# Fitting a nanobody to a UPF0235 protein

An exposed patch of nonpolar side chains and backbone poses a double problem. A binder must cover the greasy surface without crowding it, and must supply partners for any polar groups it shields from water. Such a patch was presented by UPF0235 protein H0X00_16105 from *Sporichthya* sp. All structures and effects described here came from computation, not from experiment.

Target sequence: MRVAIRVRPGSTRARVGGVHAEALVVQVSERAVDGKATEAALRALAAAFGVPRREIRLVSDPTSRNKVVAVTGDPVAL

Starting nanobody: QVQLVESGGGSVQPGESLRLSCQASGRWNWELGSAWYRQAPGKQRELVARITFTMAGMYGDSAWGRFTISRDNTRNTVYLQMTSLNVEDTAVYYCNGWSQSTHVMQTHEWYWGRGTQVTVSS

A model of the two together, with the target as the first chain:
């Protein structure tokens, strides 16, 4: 399954939820440095979907904030 | 108990659009995950799209870029907007939902609609 996400780095807290232009909003506290915000976003998604981190893969990264992610297995919503 | 009723199916030509609706009745738990599946003749039922309480859609490879799942919690309705339809999209489309029925996080109930036929032919 594929999902579009929008990463918002540098937030006061991590949060998965809300939609921006049909993309799932992923807020992380990490700054957009050395790929840390991206990795934090993928971990937050794994936790939100109830799957191991390895089931989340980055499929495309057209911009630093807009990403397409593949989720393997049968994720269950929060 | 919850009943799911699909509507909006029909016959269309390739390249056209359809909007499927799935309305829940009874005691609807808005935390239900909702999905659209389809089954073409002689094929296994496949997951088309899924939406959770986050309102973001997840899509199988066949639907990516063409279909959009959305949810209107005030109407207890889940939609599948299908565009750029082709003959391979011909199938019975099923609405599916699940929810935690009690306080126990490990207990889920599964609900299926009867399906709505979508036929794409020239």
């Amino acid at each position: 399954m594929r999902v579009a996400i929008r990463v918002r780095p540098g937030s006061t807290r991590a949060r998965v939820g809300g939609v921006h232009a049909e993309a799932l909003v992923v807020q992380v506290s990490e700054r957009a440095v050395d790929g840390k915000a991206t990795e934090a976003a993928l971990r937050a998604l794994a936790a939100a979907f109830g799957v191991p981190r390895r089931e989340i893969r980055l499929v495309s990264d057209p911009t630093s904030r807009n990403k397409v992610v593949a989720v393997t297995g049968d994720p269950v919503a929060l | 108990q919850v009943q799911l009723v699909e509507s909006g199916g029909g016959s269309v030509q390739p390249g056209e659009s359809l909007r499927l609706s799935c309305q829940a009745s009874g005691r609807w738990n808005w935390e239900l995950g909702s999905a659209w599946y389809r089954q073409a003749p002689g094929k296994q039922r496949e997951l088309v799209a899924r939406i959770t309480f986050t309102m973001a859609g997840m899509y199988g490879d066949s639907a990516w870029g063409r279909f959009t799942i959305s949810r209107d919690n005030t109407r207890n309705t889940v939609y599948l907007q299908m565009t750029s339809l082709n003959v391979e999209d011909t199938a019975v489309y099923y609405c599916n939902g699940w929810s935690q029925s009690t306080h126990v996080m490990q207990t889920h109930e599964w609900y299926w609609g009867r399906g709505t036929q979508v036929t794409v032919s020239s």

Residues were numbered sequentially along each chain, not by an antibody scheme. In the starting model, CDR2 did much of the work. Binder Met58 lay against target Met1, Val3, Phe49 and Val71, while binder Thr54 and Ala56 met target Leu24. Target Arg2 formed a backbone hydrogen bond with binder Tyr59 and a salt bridge with framework Asp61.

Every change was made in the nanobody, and each mutant was compared with the template, meaning the best design up to that point.

## 1. G33S and W98I

With G33S in CDR1 and W98I in CDR3, predicted binding was improved. Gly33 had made no lasting contact, whereas serine hydrogen-bonded to the backbone of target Val76. Position 98 only grazed that valine before and after, and framework Leu47 gained contact with target Asp74. The new hydrogen bond was a plausible cause, although the changes were not separated. This mutant became the template.

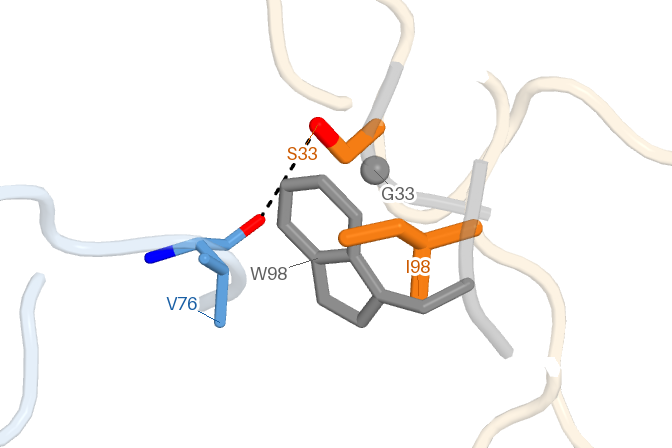
G33S and W98I beside target Val76, with old side chains in gray, new ones in orange and target residues in blue. Throughout, dashed lines are the polar contacts of just the one model drawn; the description keeps to bonds found in a majority of the models.

## 2. T54N and M58V

Computed binding went down sharply with the CDR2 changes T54N and M58V. Thr54 had rested on target Leu24 and Leu78, and Met58 had reached across a nonpolar patch that included target Phe49. A more polar residue and a shorter one might both have covered these surfaces less well, but the mutant had no reliable pose to inspect.

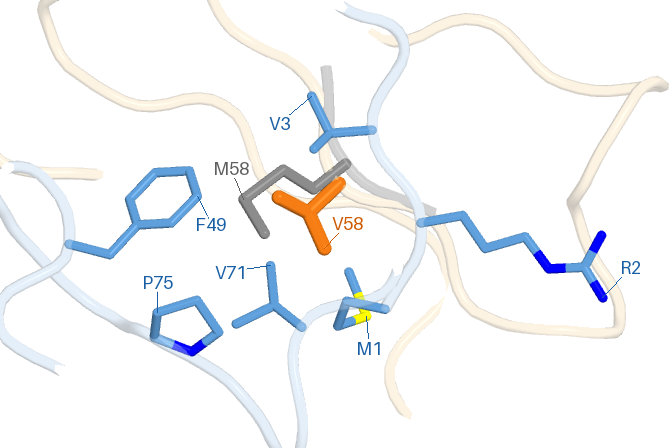
M58V laid onto the template's pose, near target Met1, Val3, Phe49 and Val71.

## 3. T52S and M58E

The pair T52S and M58E was predicted to be very harmful, and the complex could not be modelled confidently. Thr52 had only brushed target Val76 and Leu78. The likelier culprit was Glu58, which would have put a charge, costly to strip of water, among the nonpolar target residues that methionine had covered.

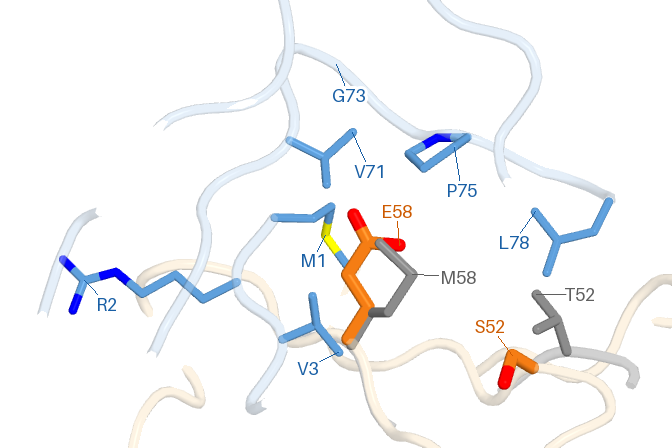
M58E and T52S laid onto the template's pose, near target Met1, Val3, Pro75 and Leu78.

## 4. Y59L

On its own, Y59L in CDR2 greatly reduced predicted binding and left no dependable pose. Tyr59 had bonded to target Arg2 through its backbone, which leucine also possesses, so the contact did not explain the loss. Perhaps the aromatic ring helped hold this stretch of the nanobody in place.

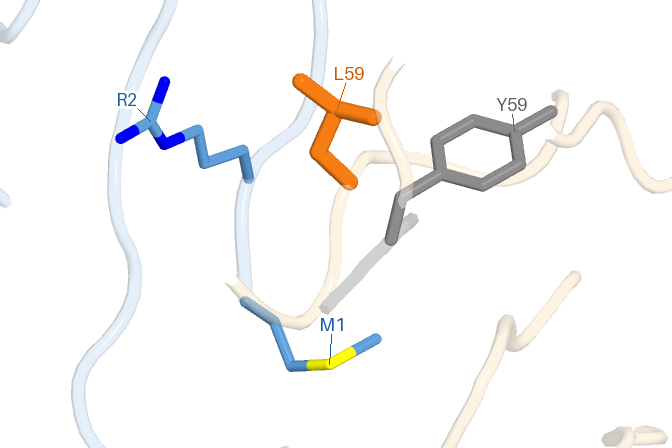
Y59L laid onto the template's pose, beside target Met1 and Arg2.

## 5. L32F and T52A

Predicted binding was essentially unchanged by L32F in CDR1 together with T52A. Leu32 had skimmed target Ala77, and phenylalanine made no steady contact. Ala52 settled against target Leu78, which threonine had hardly reached, suggesting that the threonine hydroxyl was dispensable. The template was retained.

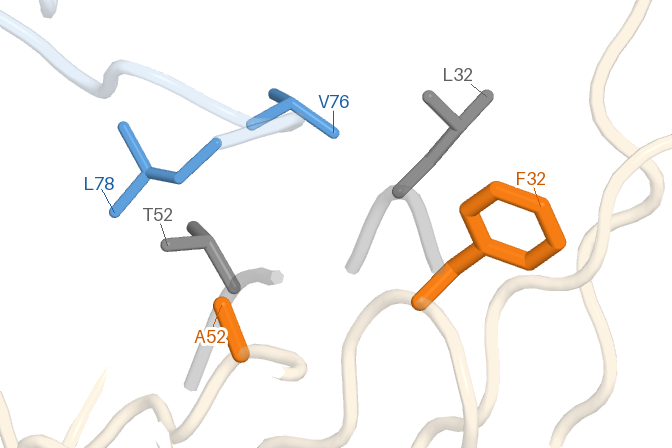
T52A and L32F with target Val76 and Leu78.

## 6. F53I and M58V

The CDR2 combination F53I and M58V was predicted to be harmless, though no improvement. Ile53 touched target Leu78 more lightly than phenylalanine had, and binder Thr54 lost target Leu24. Val58 kept target Met1, Val3 and Pro75 but gave up Phe49 and Val71. A short nonpolar residue could evidently serve at 58, which shifted suspicion for mutant 2 toward T54N. Neither change was adopted.

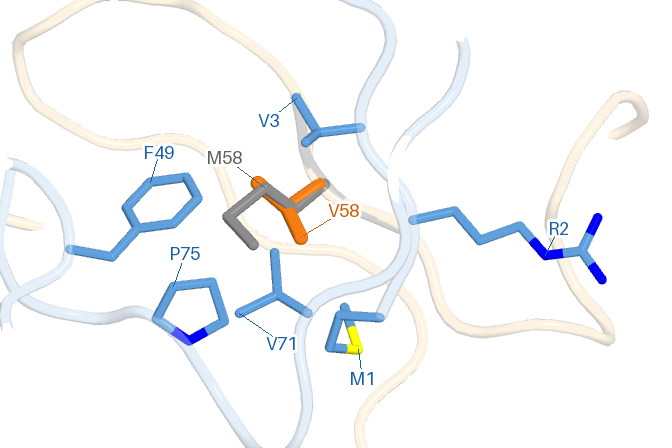
M58V among target Met1, Val3, Phe49, Val71 and Pro75.

## 7. S33M, M58D and Y59D

Together, S33M, M58D and Y59D were predicted to diminish binding severely. No trustworthy pose emerged. The changes removed the serine that bonded to target Val76, placed a carboxylate at the nonpolar patch around target Val3, and replaced the tyrosine beside target Arg2. Any of these could have been responsible.

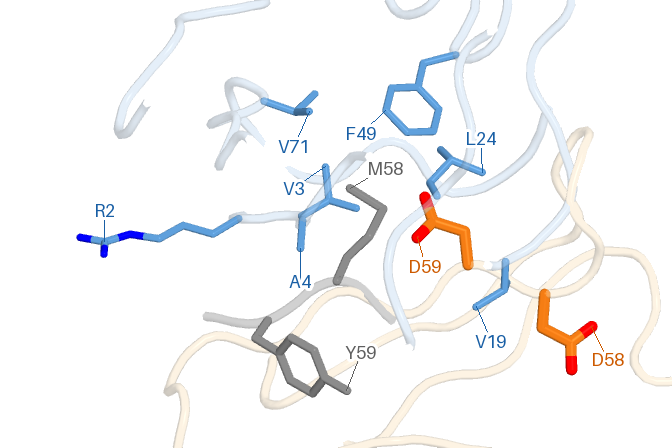
M58D and Y59D laid onto the template's pose, near target Arg2, Val3, Phe49 and Val71.

## 8. N29S

The CDR1 change N29S left computed binding about level. Neither asparagine nor serine made steady contact with the target, consistent with a position outside the interface. Binder Phe53 lost its contact with target Leu78 at no apparent cost, and the template stayed as it was.

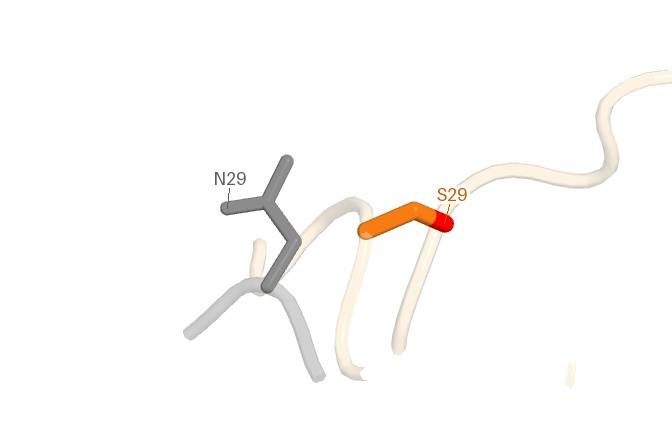
N29S with the old binder laid onto the new pose and no target residue close enough to be drawn.

## 9. T52Y

The single change T52Y was predicted to boost binding greatly. Where threonine had barely reached the target, tyrosine lay against target Phe49, Pro75, Val76, Ala77 and Leu78 and hydrogen-bonded to the backbone of Pro75. Its broad ring and polar tip apparently suited a greasy loop with exposed backbone.

Binder Leu32 also gained packing on target Ala77, while binder Phe53 and Thr54 let go of target Leu78 and Leu24, respectively. This mutant became the template.

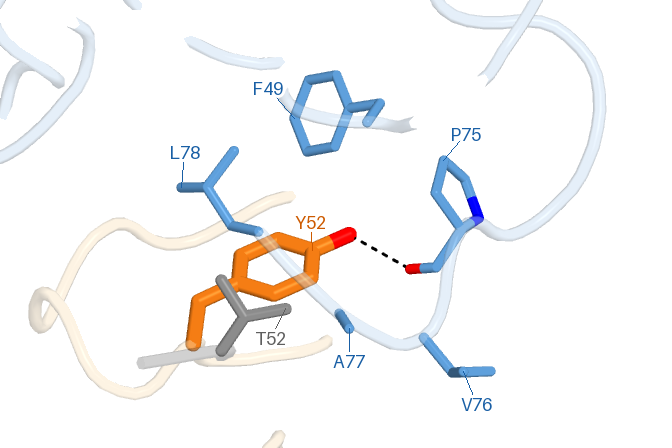
T52Y with target Phe49, Pro75, Val76, Ala77 and Leu78.

## 10. M55G, A56L and M58V

Computed binding went up with the CDR2 changes M55G, A56L and M58V. Glycine gave up only a faint contact with target Val19. Leu56 kept alanine's contact with target Leu24 and extended to Val3, while Val58 covered target Met1 and Val3, relinquishing Phe49, Val71 and Pro75. Binder Thr54 loosened from target Leu78, and Trp64 from target Val3.

Leucine may have filled space that alanine left empty, but no change was isolated. All three passed into the template.

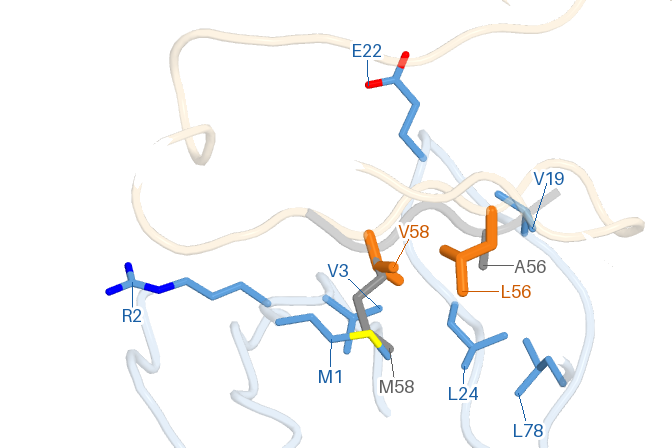
M58V and A56L near target Met1, Val3, Val19 and Leu24.

## 11. T54N

Introduced alone, T54N was predicted to be strongly harmful, and the pose became uncertain. This echoed mutant 2. Yet Thr54 had only grazed target Val19 and Leu78 in this template, so its contacts could not account for so large an effect.

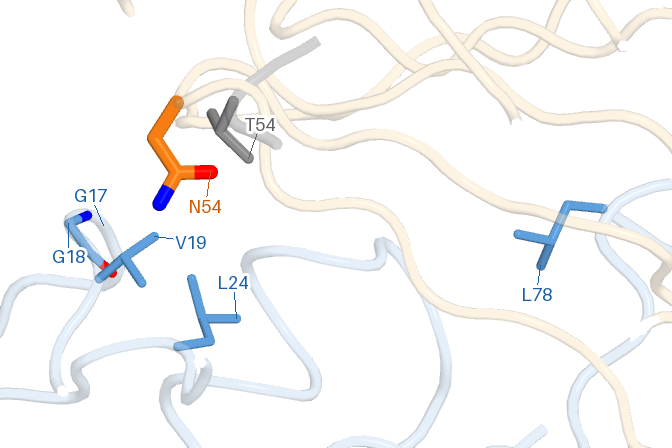
T54N near target Gly18, Val19, Leu24 and Leu78.

## 12. L32R and R50N

Predicted binding fell steeply with L32R and R50N, and no confident complex was obtained. Leu32 had packed against target Ala77, while Arg50 in CDR2 had formed a salt bridge with target Asp74 and lain against Val76. Short, neutral asparagine could not replace that ion pair, although the new charge at 32 may also have contributed.

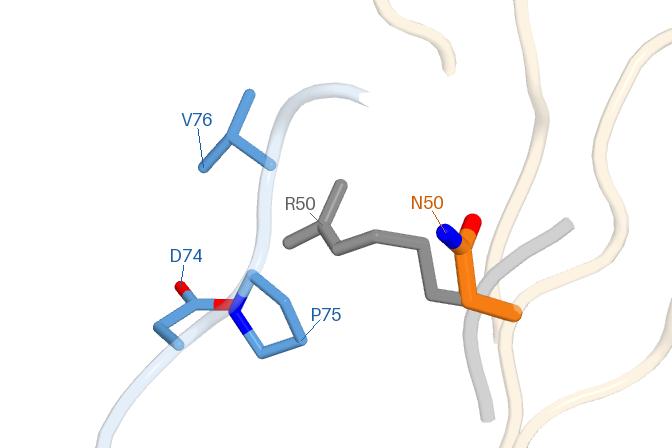
R50N beside target Asp74, Pro75 and Val76.

## 13. N29S and T54N

Combining N29S with T54N was predicted to be helpful. Position 29 still made no steady contact, and Asn54 lightly touched target Gly18 and Leu24 as well as the Val19 and Leu78 that threonine had grazed.

These slight contacts did not explain the contrast with mutant 11, which lacked only N29S. An indirect effect on loop shape was possible, as was instability in the prediction. Both changes entered the template.

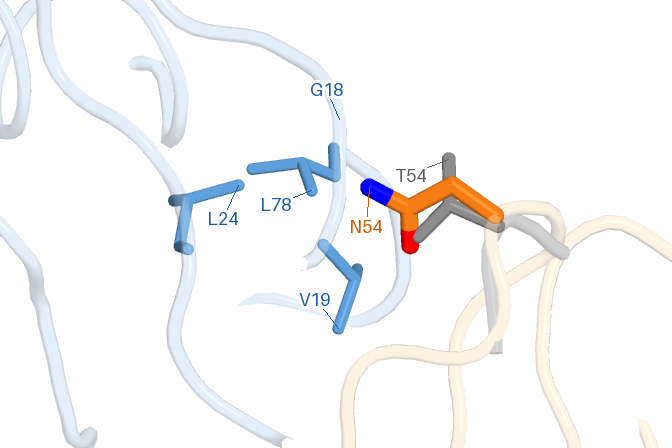
T54N with target Gly18, Val19, Leu24 and Leu78.

## 14. S33R and L56I

With S33R and L56I, predicted binding was greatly reduced. Arg33 kept the hydrogen bond to target Val76 and packed on Val76 and Ala77, but binder Arg50 and His108 lost their hold on that valine. Ile56 retained target Leu24 while trading Val3 for Val19 and Ala23. Either crowding by arginine or isoleucine's different branching might have spoiled the fit.

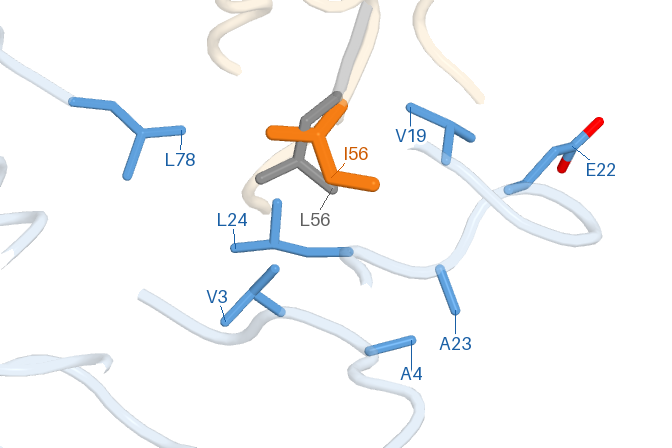
L56I among target Val3, Val19, Ala23 and Leu24.

## 15. Y52F and I98A

The changes Y52F and I98A were predicted to diminish binding. Phe52 covered much the same target surface as tyrosine but, lacking the hydroxyl, lost the hydrogen bond to target Pro75. Ala98 still met target Val76, though with a smaller side chain. The missing bond was a reasonable explanation, but its cost was not isolated.

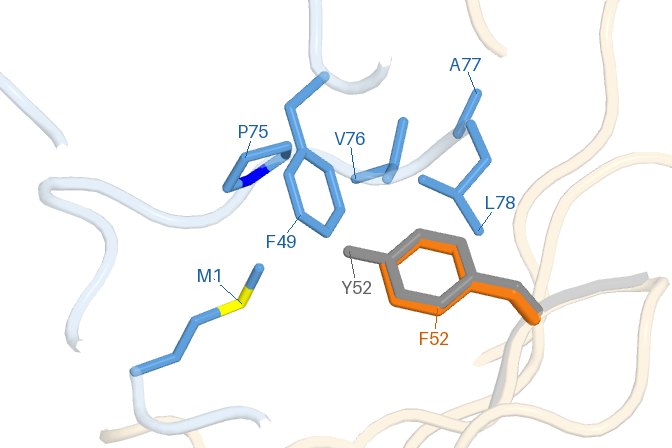
Y52F with target Phe49, Pro75, Val76 and Leu78.

## 16. L56F

Computed binding went down with L56F alone. Phenylalanine preserved leucine's contacts with target Val3 and Leu24 and added Ala23. Wider contact therefore brought no predicted benefit, perhaps because the rigid ring fitted this space less comfortably than leucine.

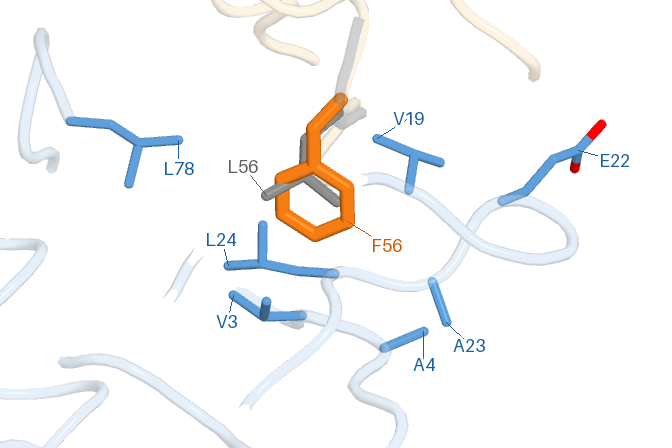
L56F among target Val3, Ala23 and Leu24.

## 17. L32N

The substitution L32N was predicted to be harmful. Leucine had brushed target Val76 and Ala77, whereas asparagine brushed only Val76. A polar amide may have suited this nonpolar edge poorly, although such light contacts offered only a weak explanation.

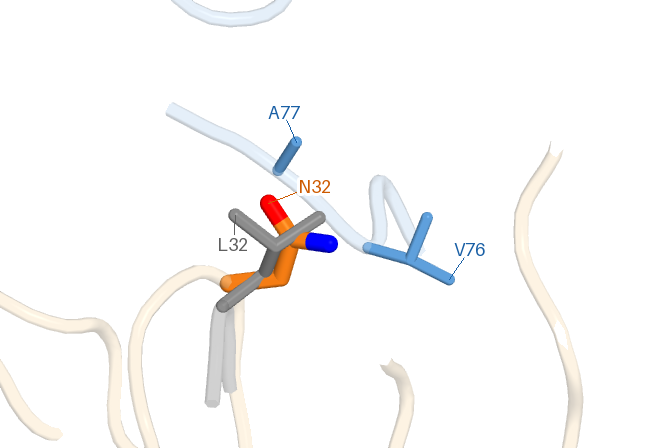
L32N beside target Val76 and Ala77.

## 18. N54G and I98A

Predicted binding was reduced by N54G with I98A. Gly54 retained only a faint contact with target Val19, and Ala98 barely reached target Val76, against which isoleucine had packed. Binder Tyr52 gained packing on target Pro75, but Leu56 lost target Val3. Both mutants carrying I98A fared worse, which suggested, without proving, that bulk at 98 mattered.

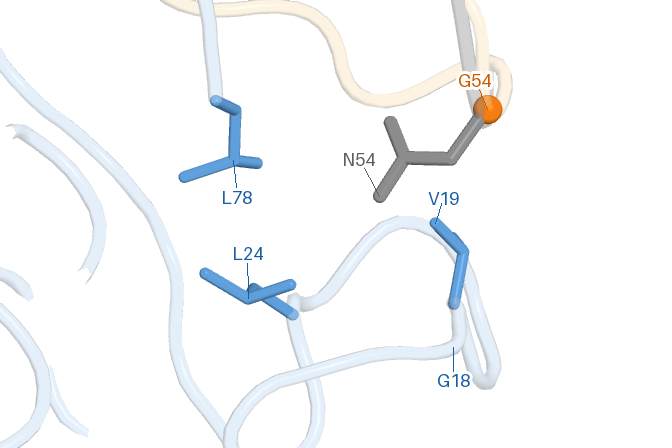
N54G near target Gly18, Val19, Leu24 and Leu78.

## The resulting design

The best design was mutant 13, which carried N29S, G33S, T52Y, T54N, M55G, A56L, M58V and W98I. Its modelled interface was confident, and its predicted binding was far better than that of the starting nanobody.

Final sequence: QVQLVESGGGSVQPGESLRLSCQASGRWSWELSSAWYRQAPGKQRELVARIYFNGLGVYGDSAWGRFTISRDNTRNTVYLQMTSLNVEDTAVYYCNGISQSTHVMQTHEWYWGRGTQVTVSS

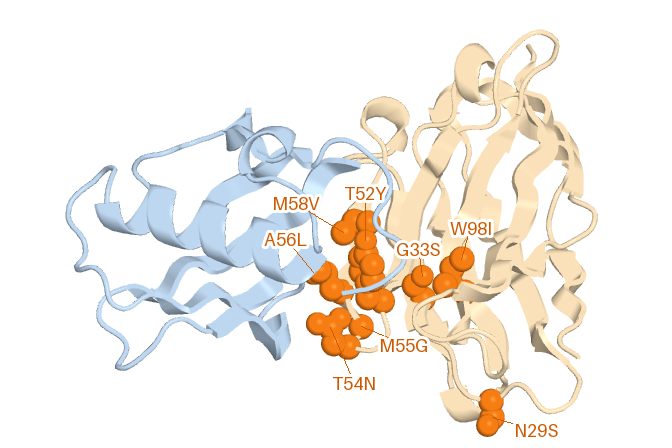
The final complex, with the target pale blue, the binder pale orange and side chains that differ from the start as orange spheres.

## What the predictions favored

At the target loop from Asp74 to Leu78, the predictions favored nonpolar cover combined with polar partners. Binder Tyr52 gave the clearest gain, covering the loop and target Phe49 while bonding to the Pro75 backbone. Small, polar binder Ser33 bonded to the backbone of target Val76, and binder Arg50, Ile98, His108 and Trp110 surrounded that valine. Target Asp74 was paired with binder Arg50 and Tyr37.

Along the target's first strand, the favored arrangement placed medium-sized aliphatic residues, binder Leu47, Leu56 and Val58, over target Met1, Val3 and nearby Leu24. Binder Tyr59, Asp61 and Trp64 held target Arg2 by a backbone bond, a salt bridge and packing, respectively.

On the binder, the predictions argued against leucine at 59, phenylalanine at 56 and asparagine at 32. Acidic residues at 58, long side chains at 33, isoleucine at 56, alanine at 98 and loss of Arg50 or the Tyr52 hydroxyl were also disfavored, though only in combination with other changes. Asparagine at 54 was favored only alongside Ser29.